The target is a carboxypeptidase regulatory-like domain-containing protein from Cytophagales.

Target sequence: MNTNPSVITGSVCTADKQPVAEARVYFVAGPVALPDITTLTDSAGKFSLSAPVDGTYQIGCTVDGFEPATASVAITKGENAQLEISLKR

Starting nanobody binder (numbered sequentially along the chain): QVQLVESGGGLVQPGGSLRLSCAASGFISSINLMAWFRQAPGKEREGVSWLNTRDDSTTYVDSVKDRFTISRHNANNTVYLQMNMLKPEDTAIYYCAAIRLVPRGYPYGKEIYWGQGTQVTVSS

Computed backbone of the complex, before any changes:
């Protein structure tokens, strides 16, 4: 089956919803072997990642001054997904 | 350094249950995820379940959802995988993994520590 990669979009913010720019966002685990690719959040705390297949992905987020965080997202039927990551100091 | 020791594997009939244990030692306070992976003969190692050490939330792949439960007991630094309603396709070596996120800008975003694995065989 030919499918285009799905897009995981999202935001990184603090518990009081302030955006966190320049946070590193990357795949921790997924349904297939994934390249070691890191993206950075923009000034609004937004990011995107390309998910090559359906399945469950574990997403990591790290930035100086905050505890590292992970979040889970599932891709089904080739659909795009959204994810919000909340960081603690 | 993190060391992981799995136990609890064995031979079980279809429909049976097993509980796997993963005893963690070493520098474990910085671990962000505990996980179970499995590798069936001739296949790649695949993730099965994850436990977030910050809030104890859990994630499962669809093929094991409602049959497997990941949990931990903080007092003994042990993570468990309760496997119920086992099927022949669950036959694999099961590996415990501990995942630490690396906050510095090195090319690695994570470090993964693996146990040696424990065999689970489901057959009549």
């Amino acid at each position: 089956m030919n499918t285009n990669p799905s897009v995981i979009t999202g935001s990184v913010c603090t518990a009081d919803k302030q955006p966190v720019a320049e946070a590193r966002v990357y795949f921790v685990a997924g349904p297939v072997a994934l390249p070691d690719i890191t993206t950075l959040t923009d000034s609004a705390g937004k990011f995107s990642l390309s998910a090559p297949v359906d399945g469950t992905y574990q997403i990591g987020c790290t930035v100086d001054g905050f505890e590292p965080a992970t979040a889970s997202v599932a891709i089904t039927k080739g659909e795009n997904a959204q994810l919000e990551i909340s960081l603690k100091r | 350094q993190v060391q992981l020791v799995e136990s609890g594997g064995g031979l079980v009939q279809p429909g049976g249950s097993l509980r796997l244990s993963c005893a963690a030692s070493g520098f474990i306070s910085s671990i962000n995820l505990m996980a179970w992976f499995r590798q069936a003969p001739g296949k790649e190692r695949e993730g099965v379940s994850w436990l977030n050490t910050r809030d104890d939330s859990t994630t499962y792949v669809d093929s094991v959802k409602d049959r497997f439960t990941i949990s931990r007991h903080n007092a003994n630094n042990t993570v468990y995988l309760q496997m119920n309603m086992l099927k022949p396709e669950d036959t694999a070596i099961y590996y415990c993994a501990a995942i630490r996120l690396v906050p510095r800008g090195y090319p690695y975003g994570k470090e993964i520590y693996w146990g040696q694995g424990t065999q689970v065989t489901v057959s009549s």

All structures are computed models of the target–binder complex, and all binding outcomes are predictions drawn from them, not measurements.

## Variant 1

The starting binder, the first working design, is changed by N32Y/W50L/V102S. The predicted result is impaired binding. Binder N32 and V102 only graze the target, whereas W50 in CDR2 rests against target A29 and Q58. The variant cannot be placed reliably. Leucine may cover that surface less well than tryptophan, but no swap is tested alone.

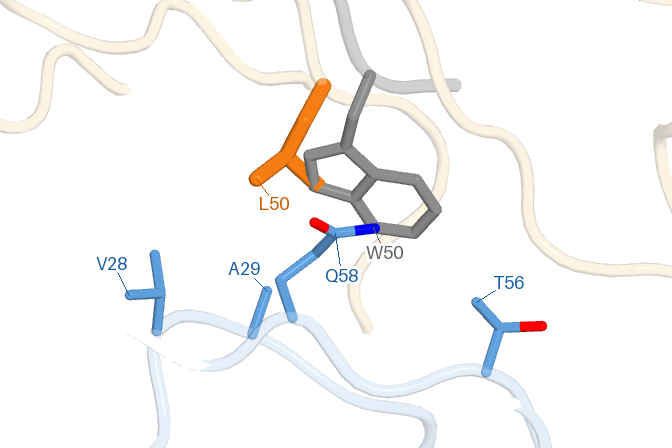
W50L near target V28, A29, T56 and Q58, with the old side chain gray, the new one orange and target residues blue. These views use one predicted model apiece and draw its polar contacts as dashes; a bond that most other predictions lack is treated as absent in the text.

## Variant 2

Relative to the working design, T59I/L101T sharply lowers predicted affinity. Binder T59 hydrogen-bonds to target S72, and L101 in CDR3 lies against target Y26, T62, P68, A69 and T70. No dependable complex emerges. Isoleucine lacks the hydroxyl and threonine offers less nonpolar surface, so either swap could contribute.

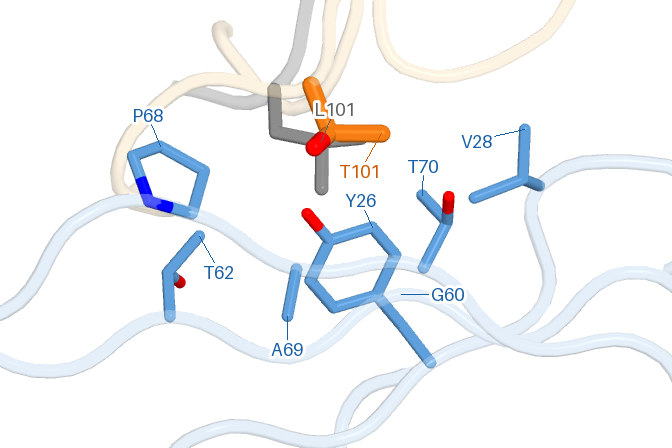
L101T with target Y26, V28, T62, P68 and T70.

## Variant 3

Consider L33Q/R54K/L101Y. It is predicted to hurt binding severely. Binder L33 in CDR1 contacts target T70, and R54 hydrogen-bonds to the backbone of target S86. The variant's position is uncertain. Tyrosine may be too bulky for the L101 site, though the other swaps confound that reading.

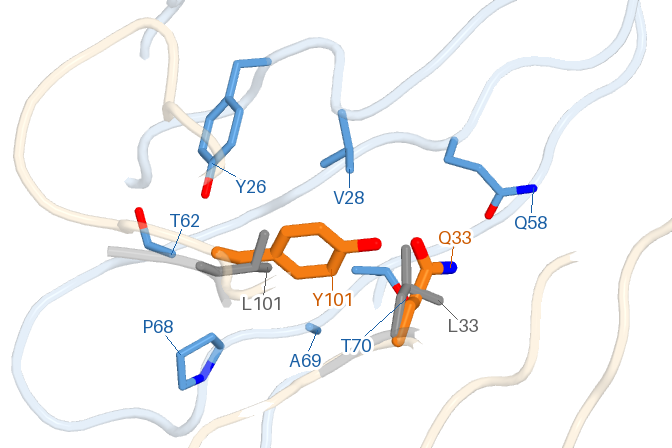
L101Y/L33Q, overlaid on the earlier design's pose, with target Y26, V28, Q58 and T70.

## Variant 4

Against the target, N32L/L101V/V102A is predicted to perform far worse than the working design, and it finds no well-defined binding mode. Binder N32 and V102 make only marginal contact beforehand. Suspicion therefore falls on valine at 101, which may be too short to span target Y26 and P68.

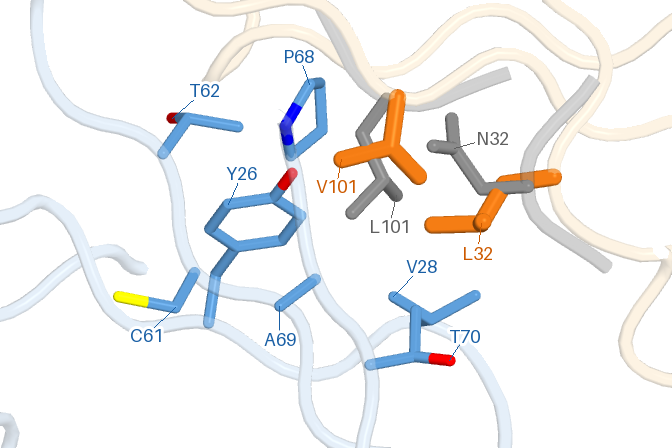
L101V/N32L with target Y26, T62, P68 and T70.

## Variant 5

Swapped into the working design, L33I/L101F/E111K greatly impairs predicted binding, leaving no trustworthy arrangement. Binder E111 has no persistent target contact, although its charge reversal could act indirectly. The other swaps preserve hydrophobicity but alter shape beside target T70, suggesting that nonpolar character alone is insufficient.

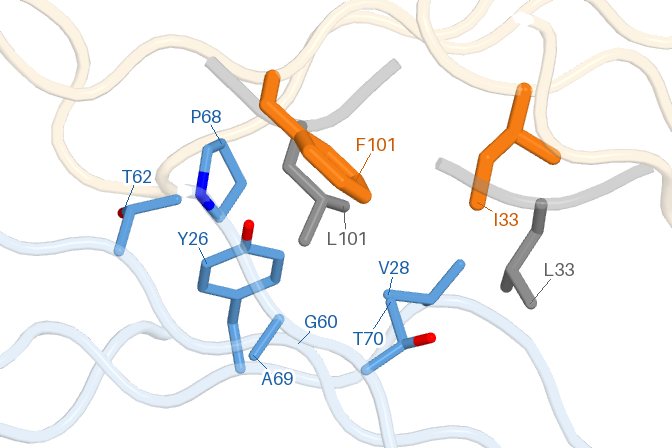
L101F/L33I with target Y26, V28, P68 and T70.

## Variant 6

The binder is changed by L101F/K110L. A large impairment is predicted, with no reliable placement. Binder K110 in CDR3 hydrogen-bonds to the backbone of target F27 and leans on target V28. Leucine cannot supply a side-chain hydrogen bond, but its effect is inseparable from that of L101F.

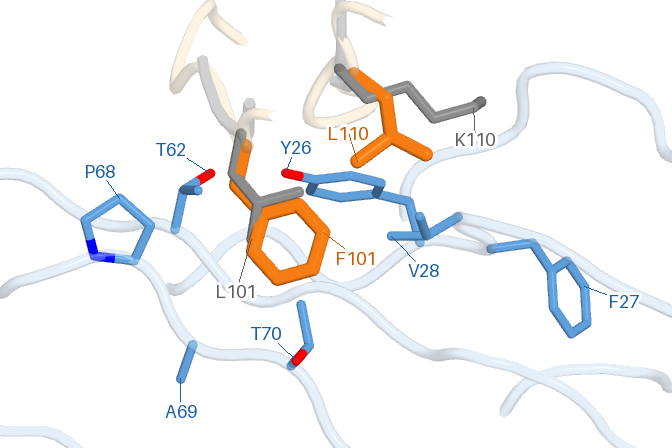
L101F/K110L, overlaid on the earlier design's pose, with target Y26, F27, V28 and P68.

## Variant 7

With the working design as the baseline, L33S raises predicted affinity. Binder residue 33 trades packing against target T70 for a hydrogen bond to target Q58.

CDR2 also rearranges its contacts. Binder R54 moves its backbone partner from target S86 to T70, and binder S57 replaces T59 in bonding to target S72. Binder T59 now meets target A29, while W50 leaves target Q58. The gain may reflect this resettling as much as the new hydroxyl. L33S is carried forward.

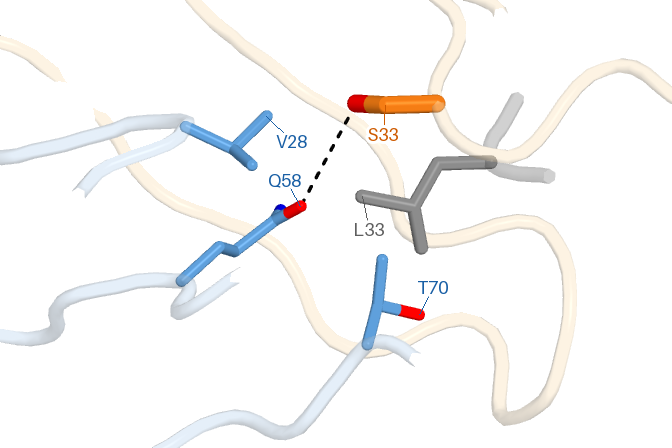
L33S with target V28, Q58 and T70.

## Variant 8

The next variant, L101F/K110G, is predicted to hurt binding severely and has no settled orientation. In the working design, binder K110 contacts target Y26, bonds to the F27 backbone and forms a salt bridge with D36. Glycine removes that side chain entirely, but L101F again prevents separate attribution.

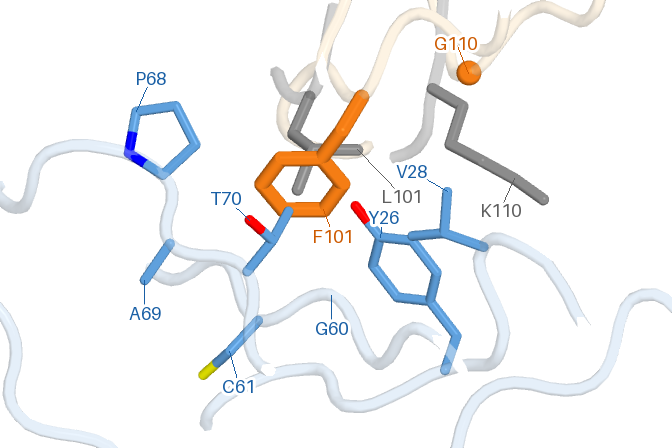
L101F/K110G with target Y26, V28, G60, P68 and T70.

## Variant 9

L51G/Y106M is predicted to perform far worse than the working design, without a credible complex. Binder L51 only brushes target Q58, and binder Y106 only brushes target R24. Such slight contacts do not explain the loss; these side chains may instead support the binder's own conformation.

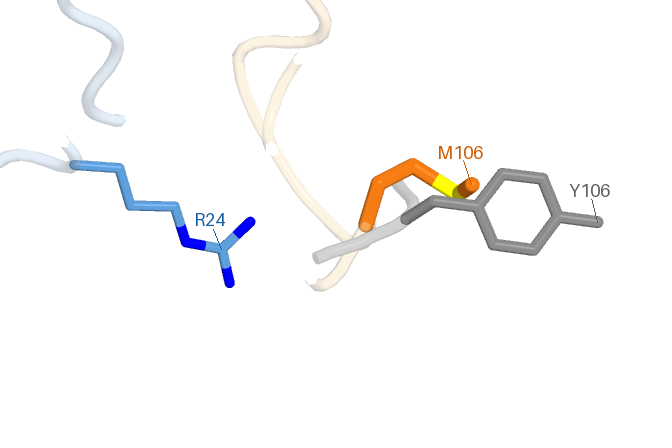
Y106M with target R24.

## Variant 10

Introduced alone, V102T greatly impairs predicted binding, and the binder can no longer be positioned reliably. Binder V102 makes only glancing contact with target T62, and threonine is similar in size. The contacts offer no explanation.

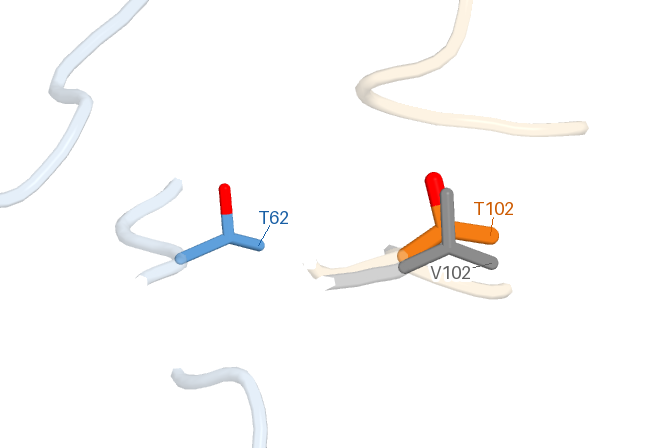
V102T with target T62.

## Variant 11

The binder is changed by T58V/Y108F. No clear net effect on binding is predicted. Binder residue 58 stays peripheral, while F108 retains the tyrosine's packing against target D36 and adds Y26. Binder T59 gains a hydrogen bond to target Q58, and binder D62 meets target P31. Binder S33 and R54 lose their bonds to target Q58 and T70, respectively, perhaps offsetting those gains. Neither swap is kept.

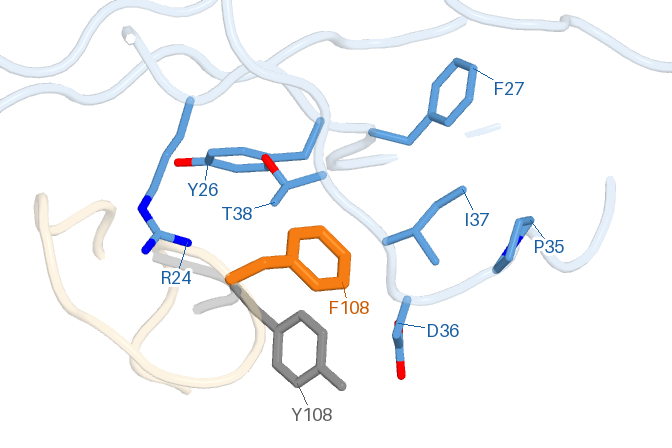
Y108F with target R24, Y26, D36 and T38.

## Variant 12

Relative to the working design, L101F sharply lowers predicted affinity and yields no dependable binding mode. Binder L101 sits among target Y26, G60, T62, P68 and T70, where a rigid aromatic ring probably fits poorly. This swap is damaging by itself and could account for the losses in variants 5, 6 and 8.

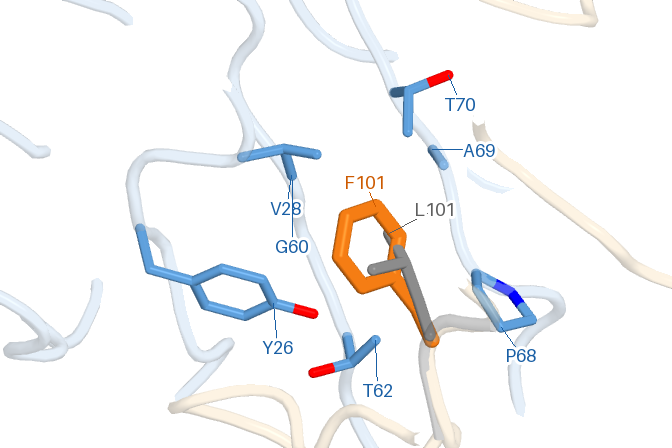
L101F, overlaid on the earlier design's pose, with target Y26, G60, T62, P68 and T70.

## Variant 13

Consider S57I/V102T/Y108G. It is predicted to help binding. Binder I57 packs against target S72 in place of the serine's hydrogen bond, and binder N52 and D55 now bond to S72. Binder G108 exchanges ring packing at target D36 for a backbone hydrogen bond to target T38, possibly through added flexibility. Binder N32 gains packing with target T70, while K110 loses its bond to target F27.

Binder T102 only skims target T62 and P68. Because V102T is predicted to be harmful alone, its effect appears to depend on context. No single swap can be credited, and all three are carried forward.

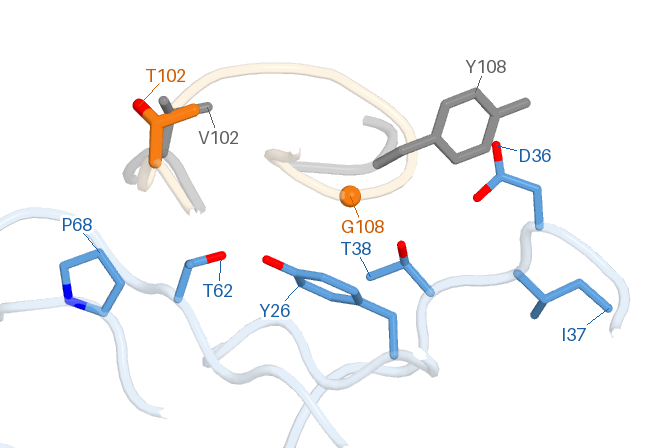
Y108G/V102T with target D36, T38, T62 and P68.

## Variant 14

P103D/G108R is predicted to perform worse than the working design. Binder P103 rests against target V63 and D64; aspartate keeps only the D64 contact and brings like charges together. Binder R108 forms a salt bridge with target D36 but gives up the backbone bond to T38, and binder G105 loses its backbone bond to target R24. Repulsion and lost backbone bonding plausibly outweigh the new charge pair.

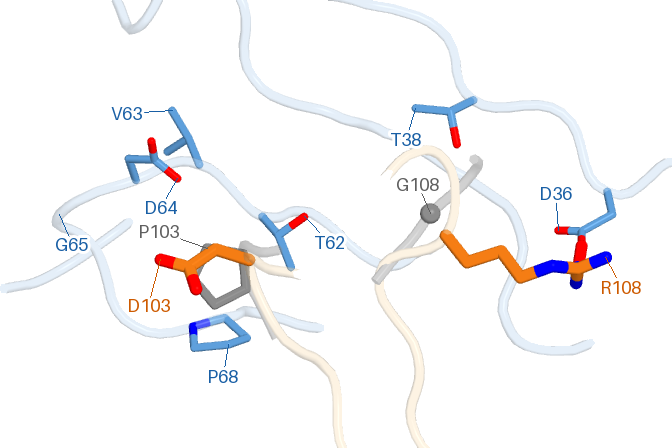
P103D/G108R with target D36, T38, V63 and D64.

## Variant 15

Swapped into the working design, L101I impairs predicted binding. Binder I101 keeps the leucine's partners, target Y26, G60, T62, P68 and T70, and adds A69, so lost contacts are not the explanation. Branching closer to the backbone may worsen the fit or strain CDR3.

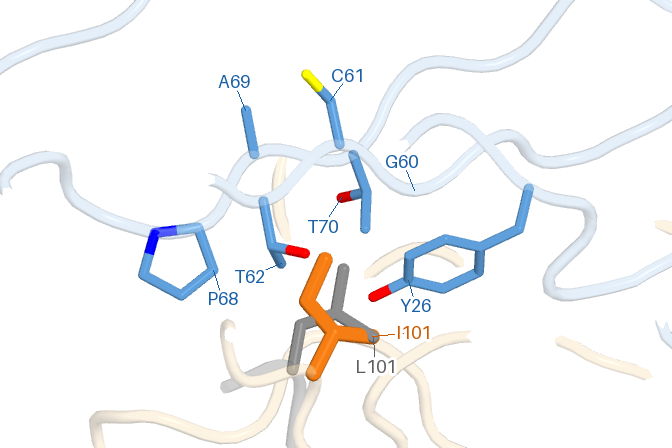
L101I with target Y26, G60, T62, P68, A69 and T70.

## Variant 16

The binder is changed by N52D/G108D/G109Y. Severe impairment is predicted, and the complex is poorly defined. Binder N52 contacts target Q58 and hydrogen-bonds to T70 and S72, while binder G108 and G109 bond through their backbones to target T38 and Y26. Aspartate lacks asparagine's side-chain donor, and replacing the glycines may obstruct close backbone approach. The individual effects are unresolved.

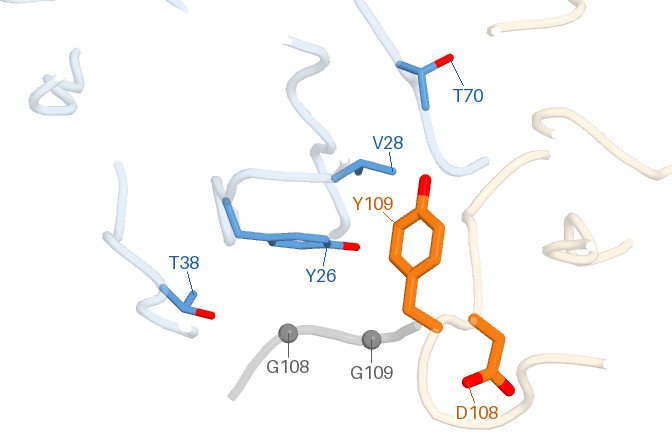
G109Y/G108D, overlaid on the earlier design's pose, with target Y26, V28, T38 and T70.

## Variant 17

With the working design as the baseline, S33L/T53L raises predicted affinity. The restored binder L33 gives up the serine's hydrogen bond and packs against target V28 and Q58, rather than T70 as at the start. Target Q58 instead bonds to binder N52, T59 and the I57 backbone. Binder N52 stops packing against Q58, and K110 stops packing against target Y26.

Binder residue 53 has no lasting target contact before or after, though it may influence CDR2 indirectly. Together with variant 7, this suggests that the preference at position 33 depends on its surroundings. Both swaps are kept.

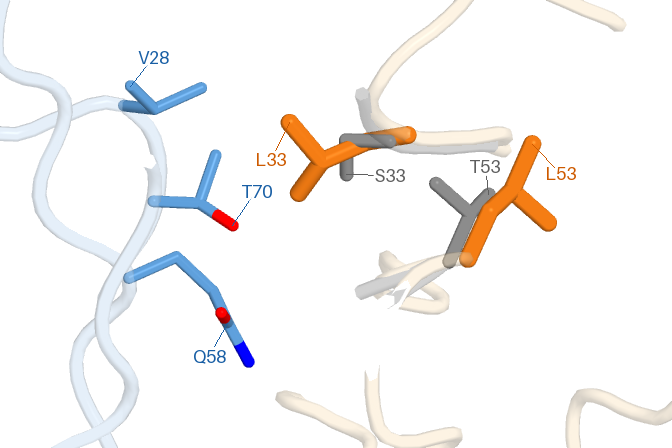
S33L/T53L with target V28, Q58 and T70.

## Final design and target preferences

Variant 17 is the best design overall, differing from the start by T53L/S57I/V102T/Y108G. Its predicted binding is far better than that of the starting binder, and its interface is modeled with confidence.

Final sequence: QVQLVESGGGLVQPGGSLRLSCAASGFISSINLMAWFRQAPGKEREGVSWLNLRDDITTYVDSVKDRFTISRHNANNTVYLQMNMLKPEDTAIYYCAAIRLTPRGYPGGKEIYWGQGTQVTVSS

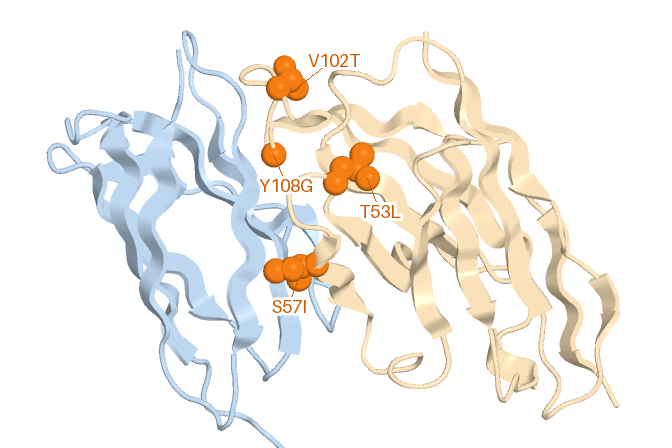
The final complex, with the target pale blue, the binder pale orange and side chains that differ from the start as orange spheres.

The predictions favor leucine at binder position 101, against target Y26, G60, P68 and T70. Every variant replacing it fares worse, including phenylalanine and isoleucine tested alone. Nonpolar binder L33, I99 and W50 cover target V28 and A29, although serine is preferred at 33 in an earlier background.

Along the target strands, the models favor hydrogen-bonding side chains in CDR2. Binder N52 engages target Q58, T70 and S72, supported by binder R54, D55 and T59, with I57 packing against S72. Framework residues V61 and D62 of the binder meet target P31.

CDR3 otherwise relies largely on backbone hydrogen bonds: binder T102 to target T62, P103 and G105 to target R24, P107 to target T38, and G109 to target Y26. The predictions favor keeping P103 and the glycines at 108 and 109, and avoiding negative charge beside target D64, though this evidence comes from combined swaps. They also favor retaining T102 together with I57 and G108, rather than introducing it alone.